# Fitting a nanobody to a bacterial Lrp/AsnC regulator

A methionine sits on a helix of this bacterial Lrp/AsnC family transcriptional regulator, with phenylalanines close by and acidic residues on either side. That oily patch and the neighboring strands form the site our nanobody covers.

Target sequence: MPAADLDKLDYEILRRLQDDSRTIAETIGAEVGLSAAAVQRRIKRLRHAGVISREVAVIDPPSVGVHMTFIVMVEMERERLEVLDAFRKQVLADSAVQQCYYVTGSADFILVVQCRDMGEFEAFTRRMFFDNGEVRHFTTSVVMDRVKVGLTVPLNGG

Starting nanobody: QVQLVETGGGSVQAGDSLTLSCAASERTSNILAVGWYRQVPGKEREPVAALFWKSTATNYADSVEGRFTISRDNAKNTMYLRMSSLKPEDTAVYYCAALMNTDRRRNGIYWGQGTQVTVSS

Computed backbone of the complex, before any changes:
């Protein structure tokens, strides 16, 4: 579903769900001028179209013992497709990696890595980078403060 | 290579205070984070406290929160663990650790030799 097919009410629904996905259709409807049934139909359409791609709980990392976050910039030895695909698969399988981006510039990948402590991060770098002959270079920034963390998108339409 | 040397361990009574020191052998401009770990014989090392090098941000294990304080003195190239209200279960070998950006292909943790803390009831 192209973005041009979203109307003002779709954006109003998305804004509220992005803020709190547990908001019931009755409440949204009262706020935007739709019946609960109309809201539910729009949400169903938005899900089927892939506009709402995932619905997940957001967990506070320190509350579950995950006290450290690292930004890691990775440079690969070679730009061959099979090498890059193998790295992608390894990243997808590793639960310490919260996010991974294939990027332009001097680095090939940027990772957001979450660990309980420094020792866990060292073990991560060993299995992911040191033991991987295809990684040429990586640099690490330790996150000192999670100033703003989220997956929200700007919803300026409608 | 950075060498870390712990001092300040010893035997004390429950309720007492003790301060551990960790001195680095050279200026440490590439340190990312520092911390203290402890180990009881037969068990794995466990994190106690951590300090991010460029801030006052700190992190503590639940069992020591409110009793232990990690700090540093940049002029002396030294970090500290101030332990108050000590309990017999705090008895362990305490290790200082530094996470450093030391290798193009890996980060490394450098460990001190450890210092024994014994708390009698």
């Amino acid at each position: 579903m192209p973005a041009a097919d979203l109307d003002k009410l779709d954006y109003e629904i998305l804004r509220r769900l992005q803020d709190d996905s547990r908001t019931i259709a009755e409440t949204i409807g009262a706020e935007v001028g739709l019946s609960a049934a109309a809201v539910q139909r729009r949400i169903k359409r938005l899900r089927h179209a892939g506009v709402i791609s995932r619905e997940v709980a957001v967990i506070d990392p320190p509350s579950v013992g995950v006290h450290m976050t690292f930004i890691v910039m990775v440079e690969m030895e070679r730009e061959r497709l099979e090498v890059l695909d193998a790295f992608r698969k390894q990243v997808l399988a590793d639960s310490a990696v919260q996010q991974c981006y294939y990027v332009t510039g001097s680095a090939d990948f940027i990772l957001v890595v979450q660990c309980r402590d420094m020792g866990e991060f060292e073990a991560f770098t060993r299995r992911m980078f040191f033991d991987n002959g295809e990684v040429r270079h990586f640099t690490t920034s330790v996150v000192m403060d999670r100033v703003k963390v989220g997956l929200t998108v700007p919803l300026n339409g409608g | 290579q950075v060498q870390l040397v712990e001092t300040g361990g010893g035997s004390v009574q429950a309720g007492d205070s003790l301060t551990l020191s960790c001195a680095a052998s050279e200026r440490t401009s590439n340190i990312l984070a520092v911390g203290w770990y402890r180990q009881v014989p037969g068990k794995e090392r466990e994190p106690v406290a951590a300090l991010f090098w460029k801030s006052t941000a700190t992190n503590y294990a639940d069992s020591v929160e409110g009793r232990f304080t990690i700090s540093r003195d940049n002029a002396k190239n030294t970090m500290y663990l101030r332990m108050s209200s000590l309990k017999p279960e705090d008895t362990a070998v305490y290790y200082c650790a530094a996470l450093m950006n030391t290798d193009r292909r890996r980060n490394g943790i450098y460990w001190g030799q450890g210092t024994q803390v014994t708390v009698s009831s």

All structures and binding outcomes here are computational estimates, and none has been measured. Numbering is sequential along each chain, rather than by an antibody scheme. Each design is compared with the parent, the best design so far, and its edits are dropped unless it becomes the new parent.

## Around the target's Met118

We begin with aspartate in place of the binder's Ser55, which rests on target Met144, and phenylalanine in place of Leu99, which sits against target Phe70, Met118 and Phe121. The pair is predicted to weaken binding, and no reliable pose emerges. The ring may crowd its pocket, or the charge may suit methionine poorly.

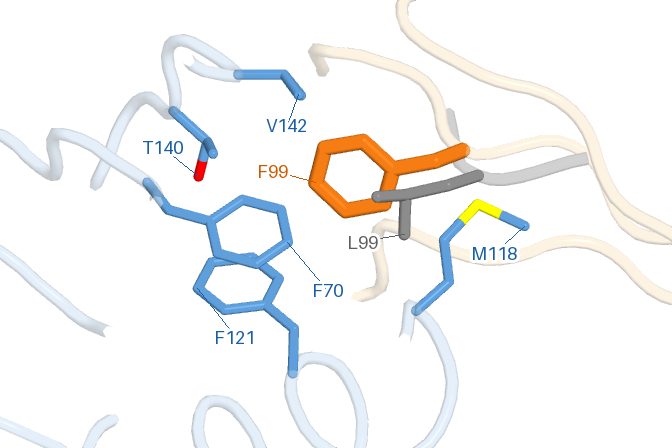
Phenylalanine in place of Leu99 near target Phe70, Met118 and Phe121, with the old side chain gray, the new one orange and target residues blue. In every panel, a dashed line is a polar contact in that particular model; the text follows the consensus of the predictions, so the two can differ.

In the binder's CDR1, Ala33 touches target Met118 and Gly35 just grazes it. With leucine in place of Ala33 and lysine in place of Gly35, predicted affinity falls. The placement is uncertain, but there may be too little room for larger side chains.

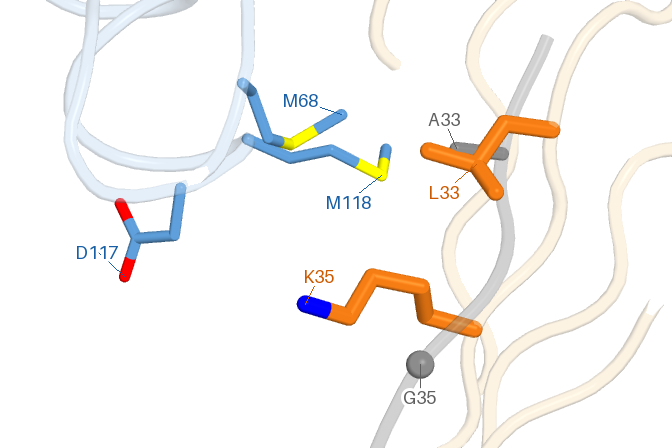
Leucine in place of Ala33 and lysine in place of Gly35, near target Asp117 and Met118.

## CDR3 along the strand

Next come serine in place of Asn101, which hydrogen-bonds to the backbone of target Thr140, and methionine in place of Arg106, which lies against target Phe130 and Phe138, near the like-charged Arg126. This design comes out behind in the prediction, without a dependable pose. Serine may be too short to keep the bond, outweighing any relief from repulsion.

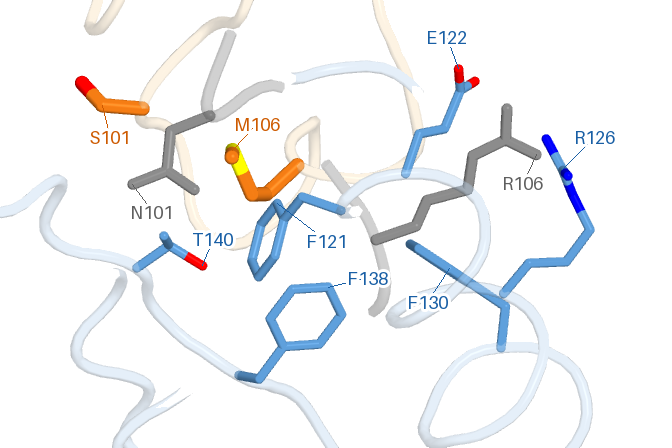
Serine in place of Asn101 and methionine in place of Arg106, near target Arg126, Phe130, Phe138 and Thr140.

The binder's Asn107 leans on target Phe121 and hydrogen-bonds to Thr140. With aspartate in place of Asn107, predicted binding is reduced. No trustworthy pose results, but the shape hardly changes, so the likely cost is a negative charge among aromatic rings.

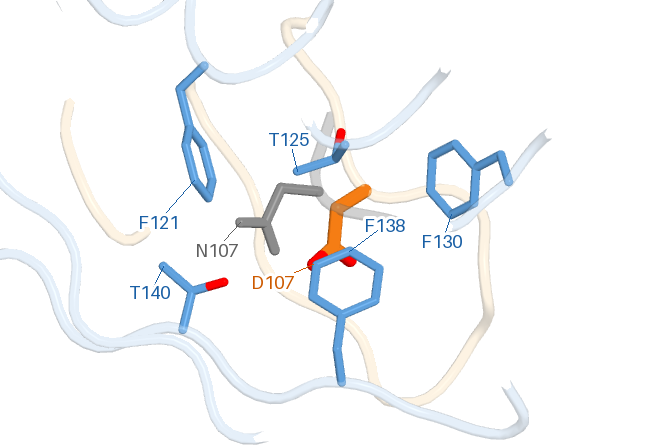
Aspartate in place of Asn107, near target Phe121, Phe138 and Thr140.

## CDR2 and the rim

Leucine in place of Phe52 removes a binder ring that contacts target Met68 and Val142. The edit is predicted to strengthen binding, and this design becomes the parent. Leu52 keeps only the Val142 contact, so added contact cannot explain the gain. A smaller hydrophobic group may let the surfaces settle more comfortably.

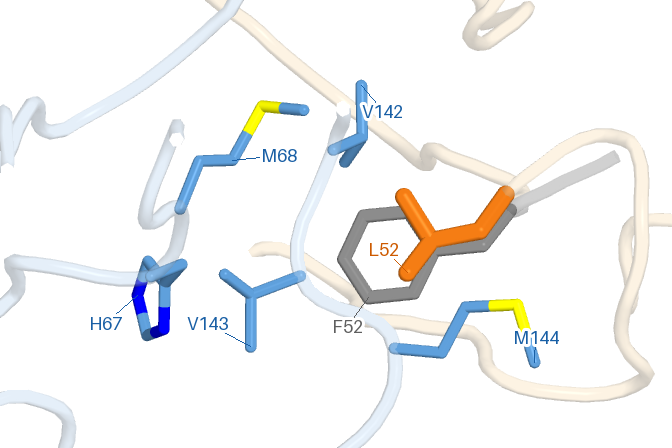
Leucine in place of Phe52, near target Met68, Val142 and Met144.

Now take arginine in place of Ser55, beside target Met144, and valine in place of Ile109, which touches target Met118 and Glu122 and bonds to the latter through its backbone. Predicted binding is essentially unchanged, so the parent stays. Arg55 adds a hydrogen bond to the Met144 backbone, while Val109 keeps only its packing against Glu122. Elsewhere, binder Tyr37 and Trp111 gain hydrogen bonds and Arg104 and Asn107 lose theirs, so the changes may cancel.

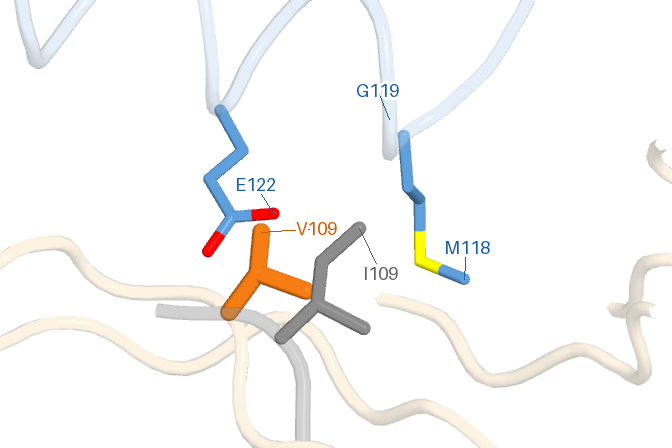
Valine in place of Ile109, near target Met118 and Glu122.

The following design has arginine in place of Gly35, which skims target Met118, and aspartate in place of Arg105, which brushes the target stretch from Phe129 to Phe138. Predicted affinity falls sharply, and the model finds no convincing pose. Crowding at 35 or charge reversal at 105 could be responsible.

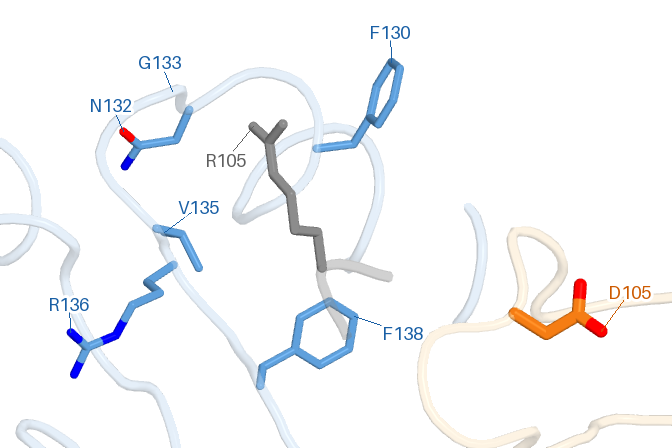
Aspartate in place of Arg105, laid onto the parent's pose near target Phe130, Asn132 and Arg136.

Valine in place of Leu32 shortens a side chain resting on target Thr140 and Val142, and comes with leucine in place of Ser55, next to target Met144. Together they are predicted to diminish binding greatly. Lacking a firm pose, we can only suspect that valine falls short of the strand, though Leu55 may share the blame.

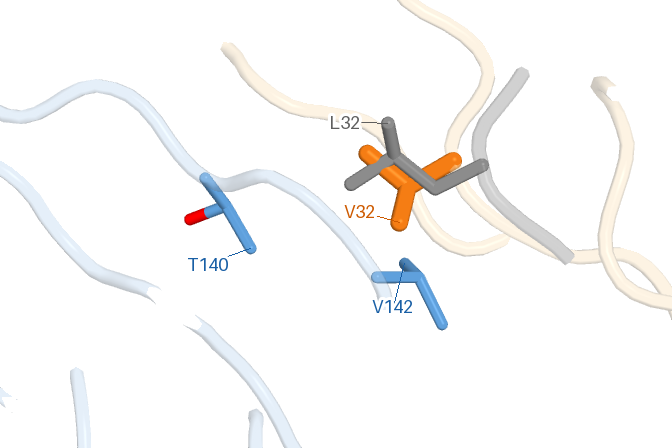
Valine in place of Leu32, near target Thr140 and Val142.

## The pocket by Phe70 and Phe121

Here we have methionine in place of Leu99, which contacts target Phe70, Met118 and Phe121, and tyrosine in place of Asn107, which contacts target Phe121, Phe138 and Thr140. The design comes out behind in the prediction, its pose unresolved. Tyrosine may be too bulky, but either edit could contribute.

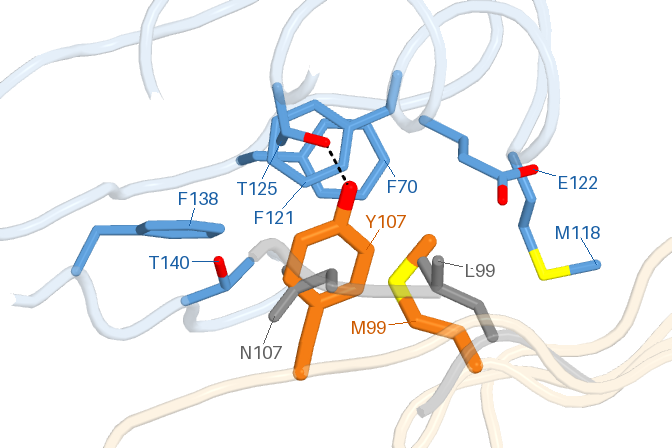
Methionine in place of Leu99 and tyrosine in place of Asn107, near target Phe70, Met118, Phe121 and Phe138.

Methionine in place of Leu99, on its own, tests that same pocket. Predicted binding is reduced. Met99 touches the same three target residues as leucine, so the contacts do not explain the drop. Its flexibility may carry a cost in this parent.

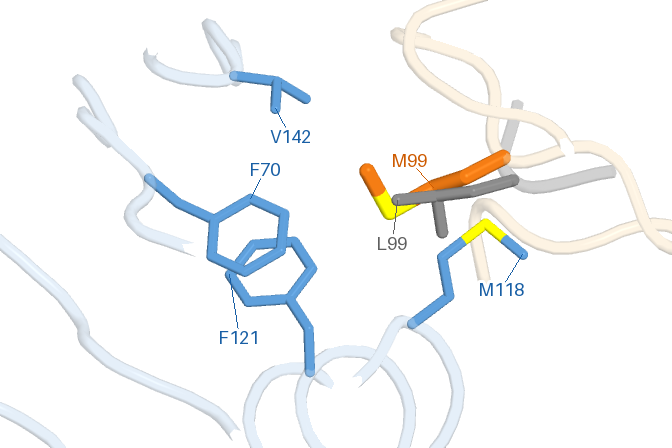
Methionine in place of Leu99, near target Phe70, Met118 and Phe121.

What about lysine in place of Leu99, among those same hydrophobic neighbors? It is predicted to weaken binding severely, with no credible pose. Burying a charge against two phenylalanines and a methionine is probably too expensive.

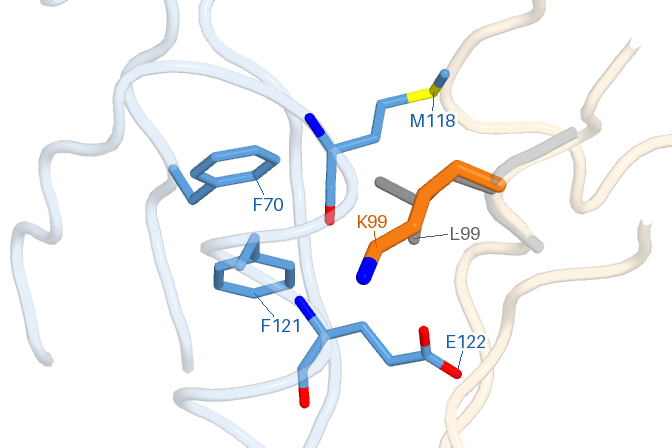
Lysine in place of Leu99, laid onto the parent's pose near target Phe70, Met118 and Phe121.

Alanine in place of Val34 and proline in place of Gly35 alter two binder residues that only brush target Met118. Predicted affinity falls steeply, and the complex cannot be placed with confidence. With so little contact to lose, a disturbance of the nanobody's own strand seems plausible.

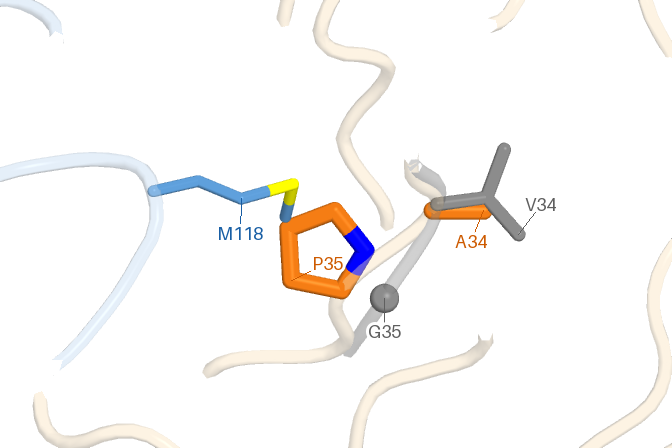
Alanine in place of Val34 and proline in place of Gly35, laid onto the parent's pose near target Met118.

## CDR3 against the helix

Isoleucine in place of Asn107 removes a polar group that hydrogen-bonds to target Thr140 beside Phe121 and Phe138. It comes with leucine in place of Ile109, over target Met118 and Glu122. Predicted binding is improved, making this the new parent. Ile107 gives up the hydrogen bond, keeps both rings and reaches Glu122 and Thr125, while Leu109 retains both neighbors but loses the backbone bond to Glu122. Binder Arg105 gains contact with target Arg136, and Leu99 loses Phe121. Broader nonpolar cover of the helix may help, though the two edits cannot be separated.

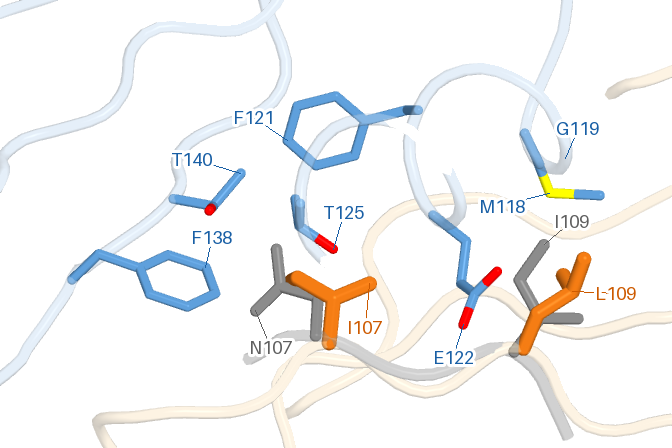
Isoleucine in place of Asn107 and leucine in place of Ile109, near target Met118, Phe121, Glu122, Thr125 and Phe138.

The binder's Leu99 now touches target Phe70 and Met118. With threonine in place of Leu99, the design comes out far behind in the prediction and has no reliable pose. A short, polar side chain probably leaves the oily pocket underfilled.

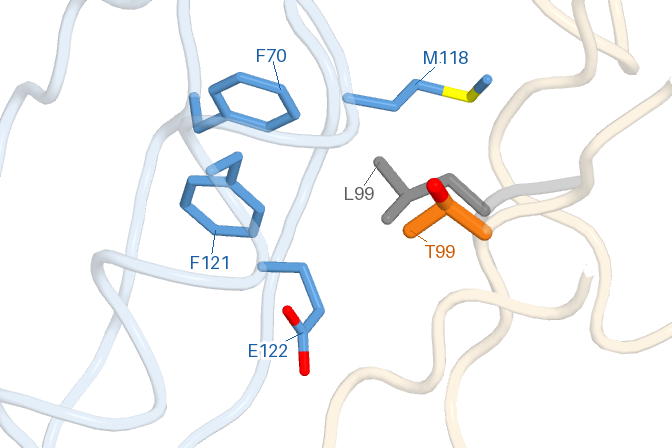
Threonine in place of Leu99, near target Phe70, Met118 and Phe121.

## The Val142 strand and its surroundings

Phenylalanine in place of Leu52, which rests on target Val142, restores the original residue. Predicted affinity falls. The ring reaches target Met68, Val142 and Met144, but binder Tyr37 loses its hydrogen bond to target Asp117. The extra bulk may nudge the neighboring framework out of position.

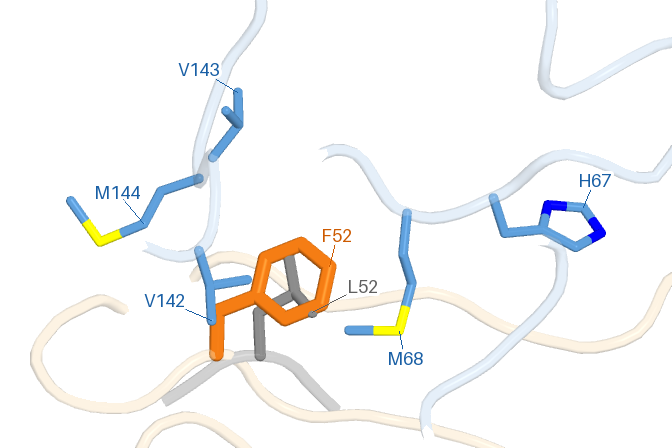
Phenylalanine in place of Leu52, near target Met68, Val142 and Met144.

Another design pairs isoleucine in place of Leu32, on target Thr140 and Val142, with aspartate in place of Gly35, at the edge of target Met118. Predicted binding is greatly reduced, and the pose is uncertain. Like valine, isoleucine branches near the backbone and may fit poorly, while aspartate brings charge to a possibly cramped spot.

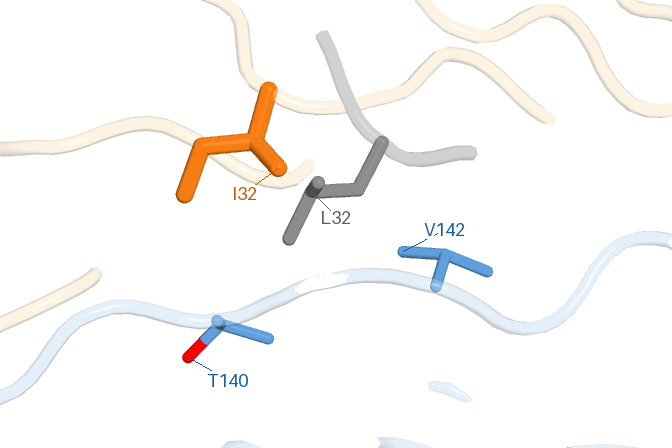
Isoleucine in place of Leu32, near target Thr140 and Val142.

Tryptophan in place of Ala33, against target Met118, is combined with tryptophan in place of Arg106, near target Arg126. The pair is predicted to diminish binding substantially, leaving no dependable pose. Any relief from repulsion is perhaps swamped by the bulk of the rings.

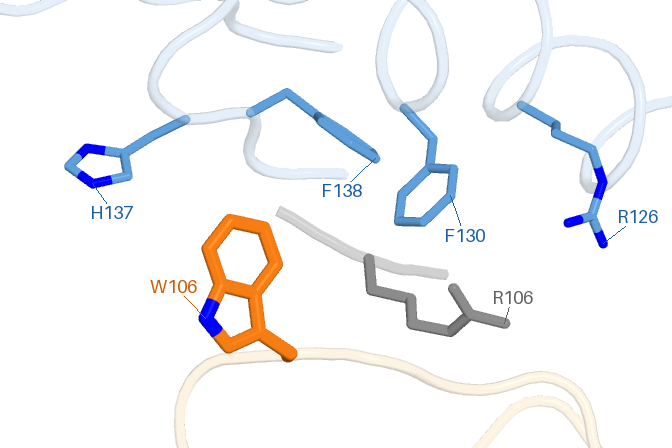
Tryptophan in place of Arg106, laid onto the parent's pose near target Arg126, Phe130 and Phe138.

Now consider isoleucine in place of Leu52, on target Val142, with methionine in place of Leu99, on target Phe70 and Met118. This design is predicted to boost binding and becomes the parent. Ile52 adds contact with Met144, and Met99 recovers Phe121. Methionine alone was unfavorable earlier, when leucine already reached Phe121, so its length may help only in these new surroundings. The gain could also come from Ile52.

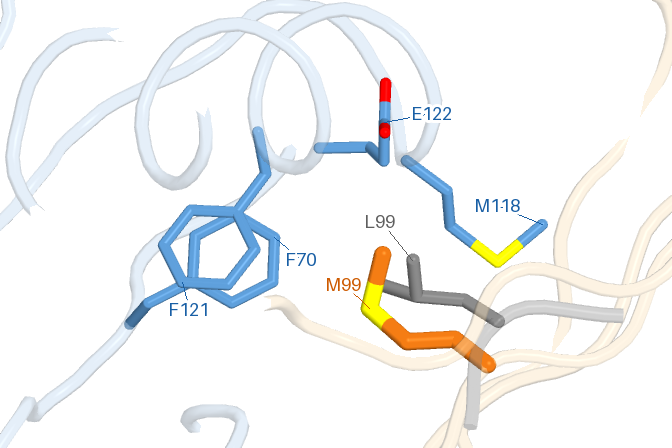
Methionine in place of Leu99, near target Phe70, Met118 and Phe121.

## What this target wants

That last design is the best overall, carrying Ile52, Met99, Ile107 and Leu109. It comes out far ahead of the start in the prediction, although its modelled interface is only moderately confident.

Final nanobody: QVQLVETGGGSVQAGDSLTLSCAASERTSNILAVGWYRQVPGKEREPVAALIWKSTATNYADSVEGRFTISRDNAKNTMYLRMSSLKPEDTAVYYCAAMMNTDRRRIGLYWGQGTQVTVSS

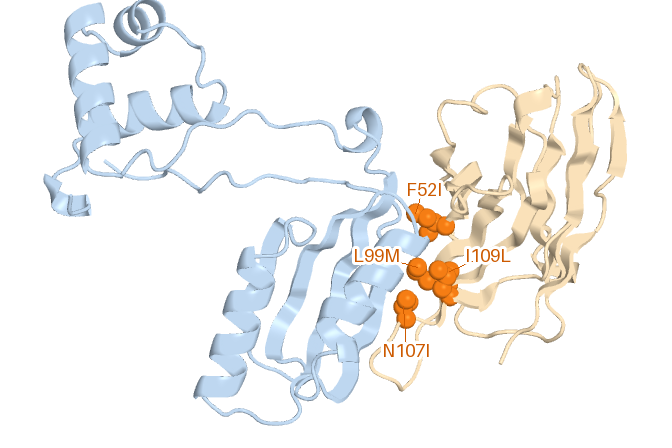
The final complex, with the target pale blue, the binder pale orange and side chains that differ from the start as orange spheres.

The predictions favor medium-sized aliphatic side chains on this surface. Binder position 99 needs leucine or methionine, depending on its neighbors, against target Phe70, Met118 and Phe121. Position 52 does better with leucine or isoleucine than phenylalanine over target Val142, and Ile107 with Leu109 suits the helix around target Phe121 and Glu122.

The best model also keeps binder Leu32 on the strand and small Ala33 and Gly35 near target Met118, although these were only ever edited in pairs. Polar anchors surround the patch: binder Tyr37 bonds to target Asp117, Asn101 and Arg105 bond to the target's backbone, and Arg106 forms a salt bridge with target Glu122.

The predictions argue against lysine or threonine at 99 and aspartate at 107 and, more tentatively, against added bulk at 33 and 35 or early branching at 32. Throughout, they seem to favor a comfortable fit over the largest side chain available.